# Reading the interface between a minibinder and ribosomal protein uL10

On the target, large ribosomal subunit protein uL10, the binder covers a surface where a helix, a strand and their neighboring loops meet. Nonpolar side chains lie there beside a group of positively charged ones. The binder is a helical miniprotein of 69 residues.

Target sequence: MVLLAGTANRRELAVERAAKKEAVESLNGLFQTTSVAIVAHYSGLTVAQMQKLRQQMKQAGASVKVSKNRLAKIALEGTDVAAIGPLLKGPTVIATSSDPVAAPKVAVEFAKANEKFVILGGSMGTTVLNVDGVKALASLPSLDELRAKLVGLVQAPATKIAQVTTAPAAKLARVVQAYASKSEAA

Starting binder: EESFEEMMERLYEKAAEGEPISYEEAKALVNALEGNEEIEMADLDEDGWDLFEELDDWVDEREAEEAAA

This is the structural model for those sequences.
């Protein structure tokens, strides 16, 4: 009796702990290598809509997974994106990508098409992003596009770079928002 | 016919017992979505969806490898 009960409980418990430990280690690795993490609510989405989001993320070189919030919070420890932990409340997904604009671009576009997909915020490295920050990030060129623009910028006069470095991030977000509103009005 | 939810539960139990899941079984699950497009994510078991994500990724990887051959 004691031998059978003890053995069965140990095997079940050991398998369950190993699976959770492996999941945490996999998530931790993902969070350590990602440049950006976006958190969104998916309440009310259908499985077909979620599958479409997954396909769009894969095409952009990003990944999206439904968050197991307890495991994800553990996996975030020691990573640059740990600041998303407080956003992990309720039914959430986490979208990640090595390109800091890939996941935000797909997420923002998907949220426009699907009202029930609600972006909560995210993190770019250690920088916390609110919803407006995620939208602003989604409108920026990719890293490769930025490198091409920097080469072109070097060919332009550099005297105005100091003025740009004093502009707060909020002003940049407002300029992007104003441009988007002008496009809608047309 | 086996619904998407029934197939997902069956494959989850199969995986939990340590039985291997074939490509054909994984592909059938992915294809079953087309007949069940209105199922809400809130009505699914979280662990079952986690398995679906893993199988869907595996199917995509295998099909990409076959297309490259």
């Amino acid at each position: 009796m004691v031998l059978l009960a003890g053995t069965a409980n140990r095997r079940e418990l050991a398998v369950e702990r190993a699976a959770k430990k492996e999941a945490v280690e996999s998530l931790n690795g993902l969070f350590q290598t990602t440049s950006v993490a976006i958190v969104a609510h998916y309440s009310g989405l259908t499985v077909a809509q979620m599958q479409k989001l997954r396909q769009q993320m894969k095409q952009a070189g990003a990944s999206v997974k439904v968050s197991k919030n307890r495991l994800a919070k553990i996996a975030l420890e020691g990573t640059d994106v740990a600041a998303i932990g407080p956003l992990l409340k309720g039914p959430t997904v986490i979208a990640t990508s090595s390109d800091p604009v890939a996941a935000p671009k797909v997420a923002v576009e998907f949220a426009k098409a699907n009202e029930k997909f609600v972006i909560l915020g995210g993190s770019m490295g250690t920088t916390v992003l609110n919803v407006d920050g995620v939208k602003a990030l989604a409108s920026l060129p990719s890293l490769d596009e930025l490198r091409a623009k920097l080469v072109g910028l070097v060919q332009a006069p550099a005297t105005k770079i100091a003025q740009v470095t004093t502009a707060p991030a909020a002003k940049l977000a407002r300029v992007v928002q104003a441009y988007a509103s002008k496009s809608e009005a047309a | 016919e086996e619904s998407f939810e029934e197939m997902m539960e069956r494959l989850y139990e199969k995986a939990a017992e340590g039985e291997p899941i074939s490509y054909e079984e994984a592909k059938a699950l992915v294809n079953a979505l087309e007949g069940n497009e209105e199922i809400e994510m809130a009505d699914l078991d979280e662990d079952g969806w986690d398995l679906f994500e893993e199988l869907d990724d595996w199917v995509d990887e295998r099909e990409a490898e076959e297309a490259a051959a």

All structures and changes in binding described here are predictions, not measurements. Each design mutates the parent sequence, meaning the best binder so far, and is compared with it.

## Design 1

Problem: Binder Leu33, in helix 2, packs against target Val47 and Gln51. What does Leu33Ala do?

Solution: It is predicted to boost binding and is carried forward. Ala33 only grazes target Val47 and Ala48, but the binder shifts: its Phe4 and Asn36 reach target Val47, and its Glu34 hydrogen-bonds to target Gln55. Removing bulk may allow a better overall seating.

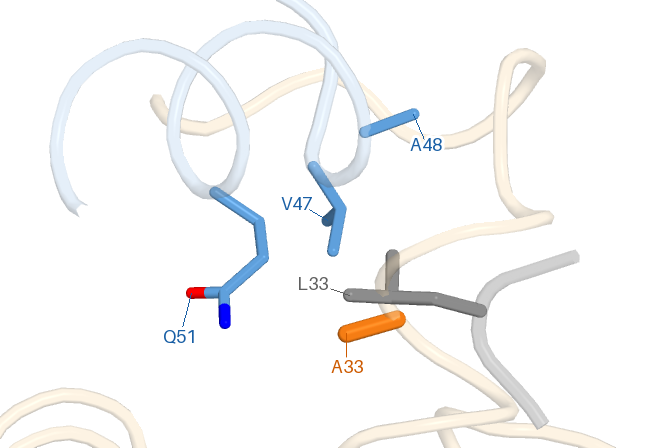
Leu33Ala beside target Val47, Ala48 and Gln51, with the old side chain gray, the new one orange and target residues blue. In every panel, a dashed line is a polar contact in that particular model; the text goes by what most predictions agree on, which may be fewer bonds.

## Design 2

Problem: Binder loop residue Glu37 rests on target Ala48, and Asp47 in helix 3 forms a salt bridge with target Lys68. How do Glu37Lys and Asp47Phe fare?

Solution: The design scores below the parent sequence. The pose shifts, Lys37 makes scant contact, and Phe47 has no lasting partner. Losing two acids may be costly against this basic surface.

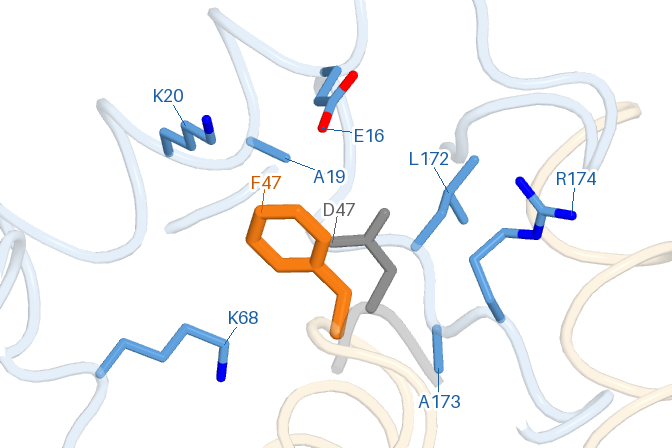
Asp47Phe with target residues including Glu16, Lys20, Lys68 and Arg174, the old binder laid onto the new pose.

## Design 3

Problem: Binder Glu37 contacts target Ala48, while Phe52 in helix 3 lies against target Gln51. What follows from Glu37His with Phe52Ser?

Solution: The pair is predicted to diminish binding greatly, and no reliable complex emerges. Serine cannot replace an aromatic ring's packing, though histidine may share the blame.

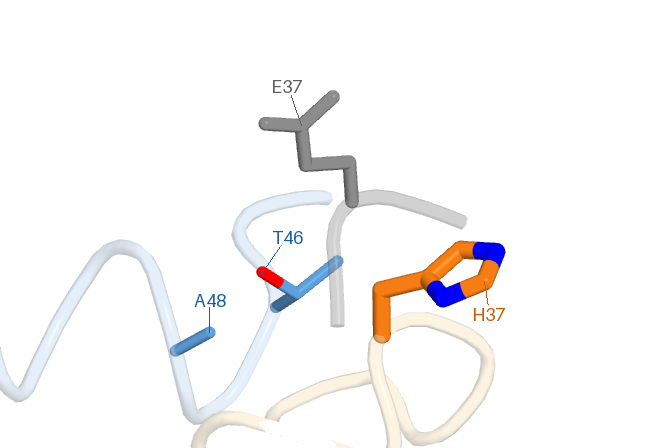
Glu37His with target Thr46 and Ala48.

## Design 4

Problem: In the binder's loop, Glu37 touches target Ala48 and Leu44 touches target Val47. What about Glu37Lys with Leu44Asn?

Solution: This scores far below the parent sequence, and the binder's placement is uncertain. Polar asparagine probably makes a poor partner for valine, but the charge reversal could also contribute.

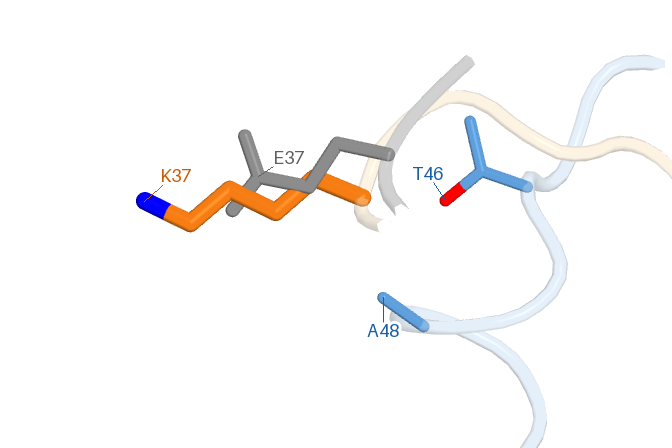
Glu37Lys with target Thr46 and Ala48, the variant laid onto the earlier design's pose.

## Design 5

Problem: In binder helix 3, Glu46 packs on target Lys68, and Arg62 has no persistent target contact. What do Glu46Tyr and Arg62Gln do?

Solution: Together they are predicted to boost binding, and both are kept. Tyr46 spreads over target Val66, Ser67 and Lys68, while Gln62 brushes target Arg11. Binder Ala15, Pro20 and Ile21 also engage target Val15, Glu12 and Leu13, respectively. The broader interface is a plausible cause, but neither mutation is tested alone.

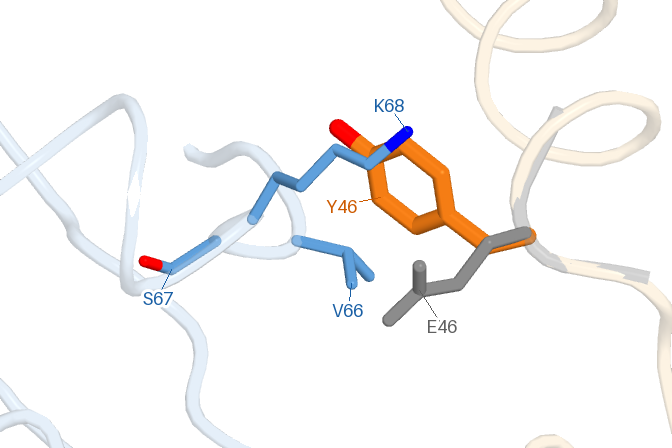
Glu46Tyr with target Val66, Ser67 and Lys68, the old binder laid onto the new pose.

## Design 6

Problem: Binder loop residue Glu40 lightly touches target Gly44, Leu45 and Thr46. What is the effect of Glu40Pro?

Solution: It scores below the parent sequence. Pro40 still skims target Leu45 and Thr46, so local contacts explain little. Proline's rigidity may strain a loop whose flanking residues hydrogen-bond to the target backbone.

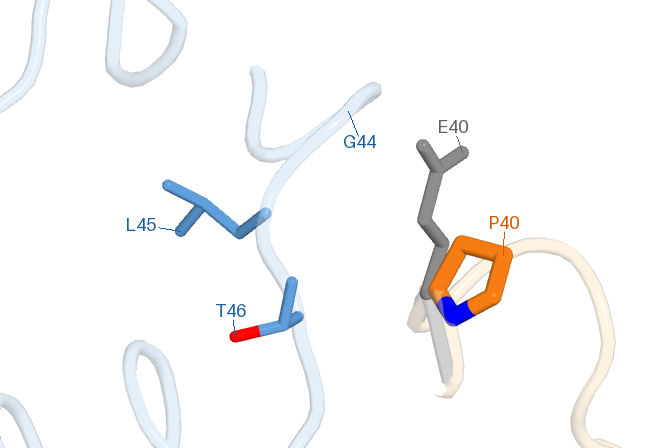
Glu40Pro beside target Gly44, Leu45 and Thr46.

## Design 7

Problem: Binder Ala15, in helix 1, meets target Val15, and Trp58, in helix 3, packs on target Arg11, Glu12 and Leu13. How do Ala15Phe and Trp58Asp fare?

Solution: They are predicted to diminish binding sharply. Neither new residue holds a contact, and binder Ile21 and Tyr23 lose their backbone hydrogen bonds to target Leu13 and Arg11. Crowding by phenylalanine or loss of the tryptophan platform could dislodge this target segment.

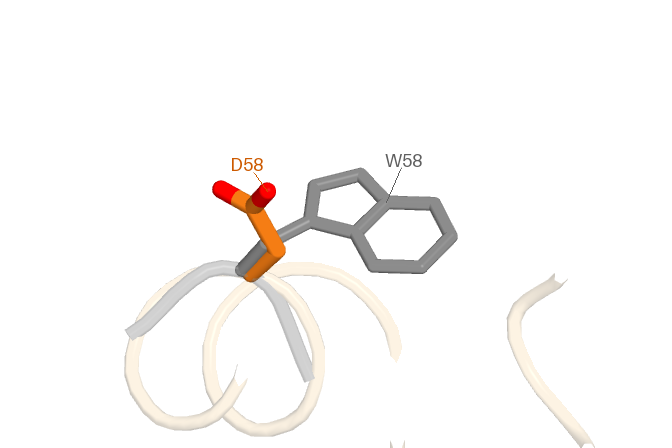
Trp58Asp, the old binder laid onto the new pose, with no target residue near enough to draw.

## Design 8

Problem: Binder loop residue Ile39 packs on target Val47, and their backbones share a hydrogen bond. What does Ile39Val do?

Solution: It scores above the parent sequence and replaces it. Val39 keeps both interactions, so the contacts do not explain the gain. A smaller branched side chain may simply fit more easily.

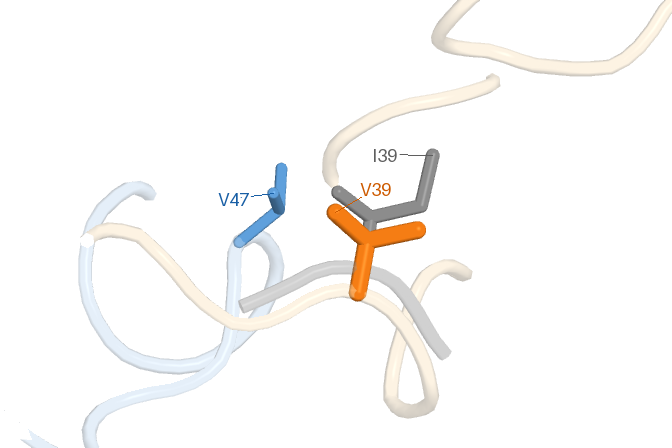
Ile39Val against target Val47.

## Design 9

Problem: Binder Glu34, in helix 2, hydrogen-bonds to target Gln55. What happens with Glu34Ala?

Solution: The mutation is predicted to diminish binding. Ala34 only brushes target Ala48 and Gln51, the pose shifts, and contacts with target Glu12, Leu13 and Val15 are lost. The hydrogen bond may help orient the whole binder.

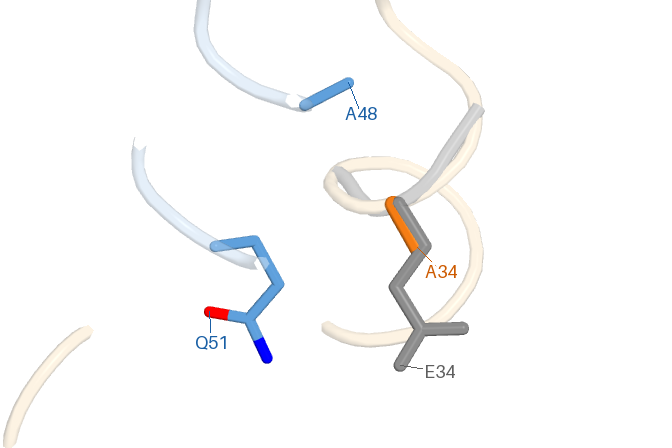
Glu34Ala with target Ala48 and Gln51, the old binder laid onto the new pose.

## Design 10

Problem: Binder Met8, in helix 1, has no regular target partner, and Leu44 packs on target Val47. What do Met8Leu and Leu44Ile do?

Solution: The design scores about level with the parent sequence, which stays. Leu8 remains unengaged, Ile44 still covers target Val47, and binder Ala42 gains packing on target Ser43. Both swaps preserve nonpolar character, which may explain the tolerance.

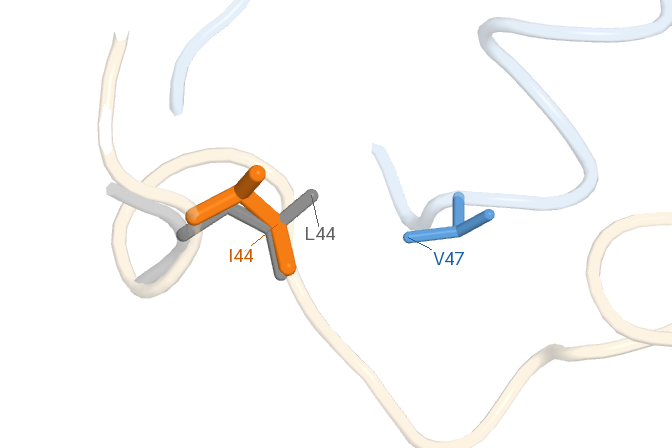
Leu44Ile against target Val47.

## Design 11

Problem: Binder Glu34 hydrogen-bonds to target Gln55, and Leu55 in binder helix 3 grazes target Leu13 and Val15. How do Glu34His and Leu55Gln fare?

Solution: They score far below the parent sequence. His34 packs on target Gln51 instead, and the binder's Gln55 finds no stable partner. As with Glu34Ala, the pose moves and contacts with target Glu12, Leu13 and Val15 vanish. Replacing a leucine with a polar residue may compound the missing hydrogen bond.

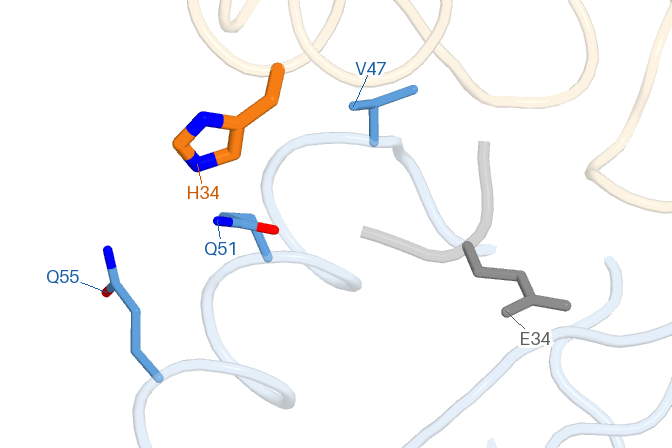
Glu34His with target Val47, Gln51 and Gln55, the old binder laid onto the new pose.

## Design 12

Problem: Binder loop residue Ile21 pairs with the backbone of target Leu13, and Asp50 forms a salt bridge with target Arg17. Glu53, like Asp50 in helix 3, packs on target Arg54 and Lys65, forms a salt bridge with the former and hydrogen-bonds to the backbone of target Val66. What follows from Ile21Phe, Asp50Glu and Glu53Phe?

Solution: A large drop puts the design below the parent sequence. Phe21 disengages, Glu50 turns to target Ser67 and Lys68, and Phe53 packs on target Met50, Arg54 and Val66. The new contacts apparently cannot repay the lost polar bonds, though no single mutation can be blamed here.

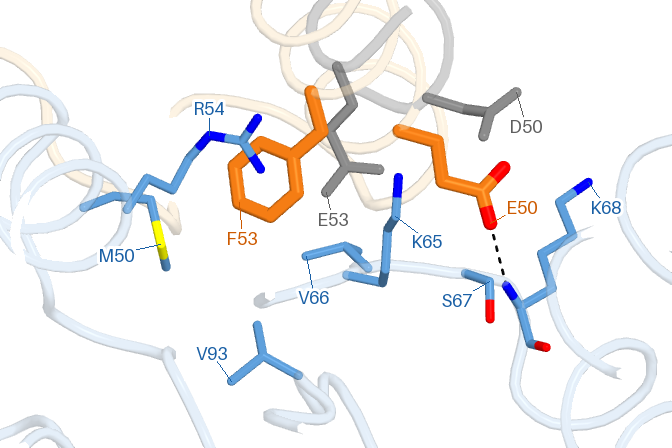
Glu53Phe and Asp50Glu among target residues including Met50, Arg54, Val66, Ser67 and Lys68.

## Design 13

Problem: Binder Val39 packs on and hydrogen-bonds to target Val47, while Asp60 in helix 3 forms a salt bridge with target Lys58. What do Val39Glu and Asp60Glu do?

Solution: They are predicted to diminish binding severely, leaving no trustworthy pose. Putting a charge against target Val47 seems the likelier cause, since Glu60 remains acidic.

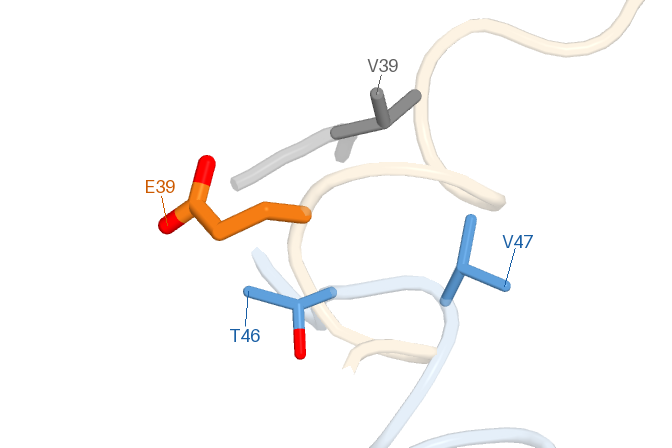
Val39Glu with target Thr46 and Val47, the variant laid onto the earlier design's pose.

## Design 14

Problem: Binder Glu53 engages target Arg54, Lys65 and the Val66 backbone. What does Glu53Val do alone?

Solution: It scores far below the parent sequence. Val53 retains only packing on target Arg54. The likely reason is that valine's side chain offers neither a charge nor a hydrogen-bond acceptor.

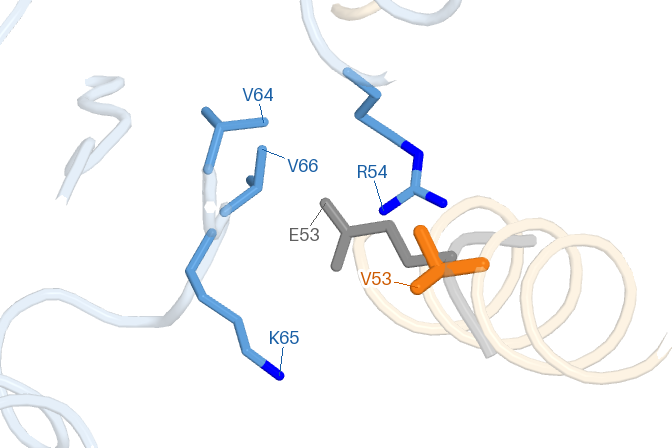
Glu53Val with target Arg54, Val64, Lys65 and Val66.

## Design 15

Problem: Binder Val30, in helix 2, grazes target Gln51, Leu44 packs on target Val47, and Glu54, in helix 3, forms a salt bridge with target Arg17. How do Val30Ile, Leu44Ile and Glu54Asp fare?

Solution: The trio is predicted to boost binding and enters the parent sequence. Both isoleucines keep their predecessors' contacts, and binder Ala42 gains packing on target Ser43. Asp54 gives up the salt bridge and just touches target Lys65. These contacts do not account for the gain, and no mutation earns individual credit.

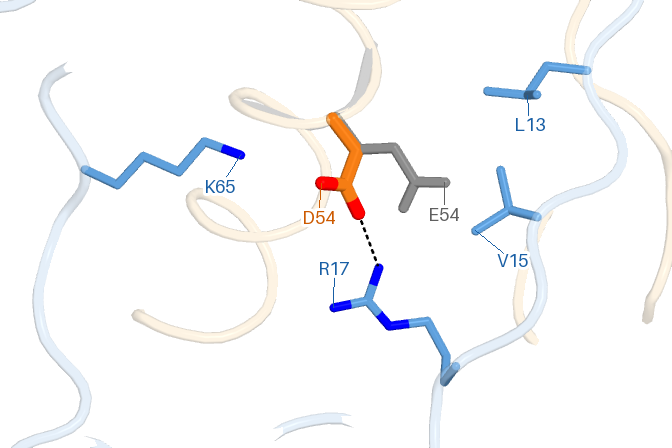
Glu54Asp with target Leu13, Val15, Arg17 and Lys65.

## Design 16

Problem: In binder helix 3, Asp60 and Glu66 form salt bridges with target Lys58 and Arg11, respectively. What about Asp60Gln with Glu66Val?

Solution: Predicted binding is greatly diminished. Gln60 merely packs on target Lys58, and Val66 of the binder loses steady contact. Removing two charge pairs probably explains the fall.

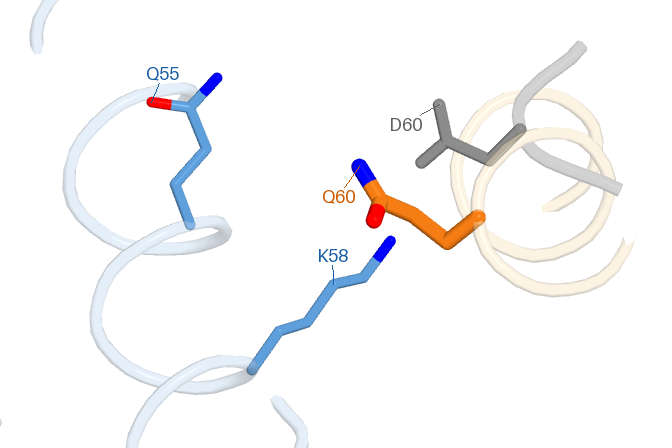
Asp60Gln with target Gln55 and Lys58.

## Design 17

Problem: Binder Glu53 still links target Arg54, Lys65 and Val66. What does Glu53Phe do without accompanying mutations?

Solution: It scores far below the parent sequence, with no dependable bound arrangement. A large nonpolar residue fares poorly here just as a small one does, suggesting that the carboxylate matters.

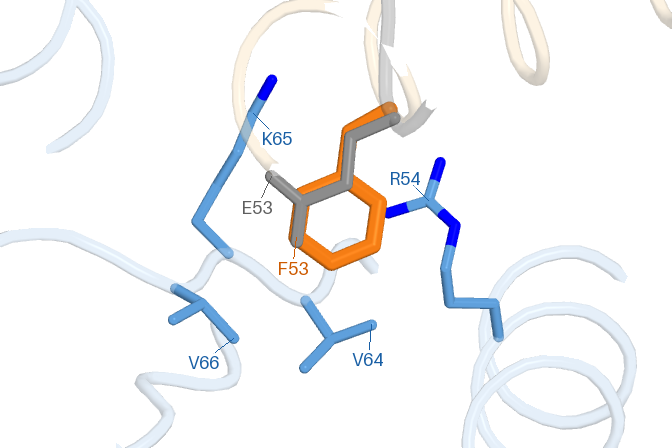
Glu53Phe with target Arg54, Val64, Lys65 and Val66.

## Design 18

Problem: Binder Phe4, in helix 1, packs on target Val47, loop residue Pro20 rests on target Glu12, and Glu53 engages target Arg54, Lys65 and Val66. What follows from Phe4Val, Pro20Ala and Glu53Ala?

Solution: They are predicted to diminish binding substantially. Val4 hardly reaches target Val47, which also loses binder Asn36 and Trp49. Ala20 keeps its contact, and Ala53 only packs on target Arg54. The missing carboxylate is again a suspect, alongside thinner nonpolar packing.

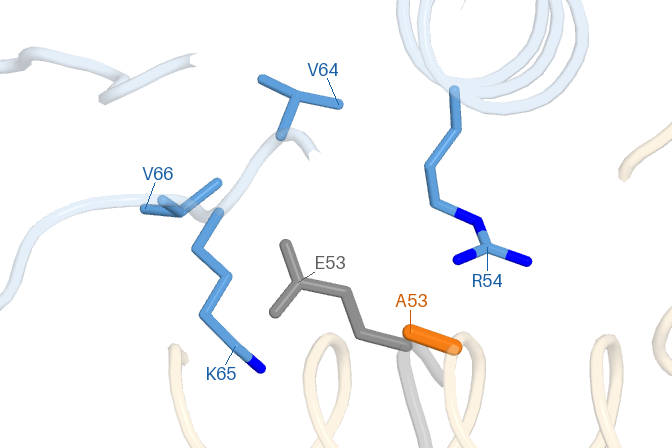
Glu53Ala with target Arg54, Val64, Lys65 and Val66.

## What the target wants from a binder

The best binder is design 15, which carries Val30Ile, Leu33Ala, Ile39Val, Leu44Ile, Glu46Tyr, Glu54Asp and Arg62Gln. It scores far above the starting binder, and its interface is modelled with confidence.

Final binder: EESFEEMMERLYEKAAEGEPISYEEAKALINAAEGNEEVEMADIDYDGWDLFEDLDDWVDEQEAEEAAA

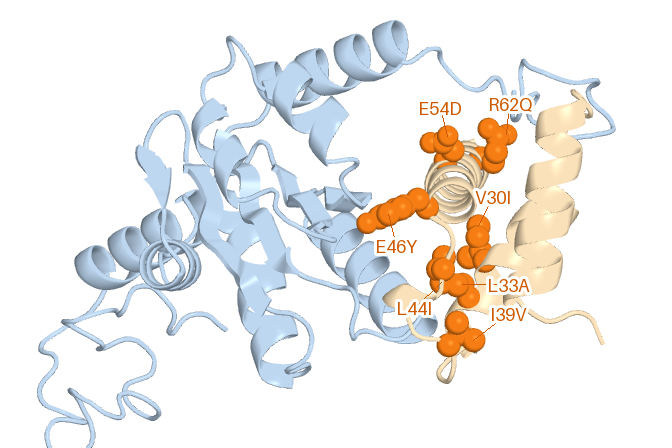
The final complex, with the target pale blue, the binder pale orange and side chains that differ from the start as orange spheres.

The predictions favor nonpolar cover for target Val47, Met50 and Val66, supplied by binder Phe4, Val39, Met41, Ile44, Tyr46 and Trp49. More bulk is not always better: alanine beats leucine at binder position 33, and valine beats isoleucine at 39.

They also favor acids facing the target's basic residues. Binder Glu53 has the clearest support, while Asp47, Asp50, Asp56, Asp57, Asp60 and Glu66 complete the salt bridges. Binder Glu34 is worth keeping too, apparently for orientation.

Backbone hydrogen bonds tie the binder's central loop to target Ser43, Leu45, Val47 and Ala48. Others hold target Arg11 and Leu13, supported by packing from binder Trp58.

The predictions argue against nonpolar residues at binder position 53 and proline at 40. Less certainly, because those mutations come in pairs, they also discourage polar or charged replacements at binder positions 39, 44, 52, 55 and 58.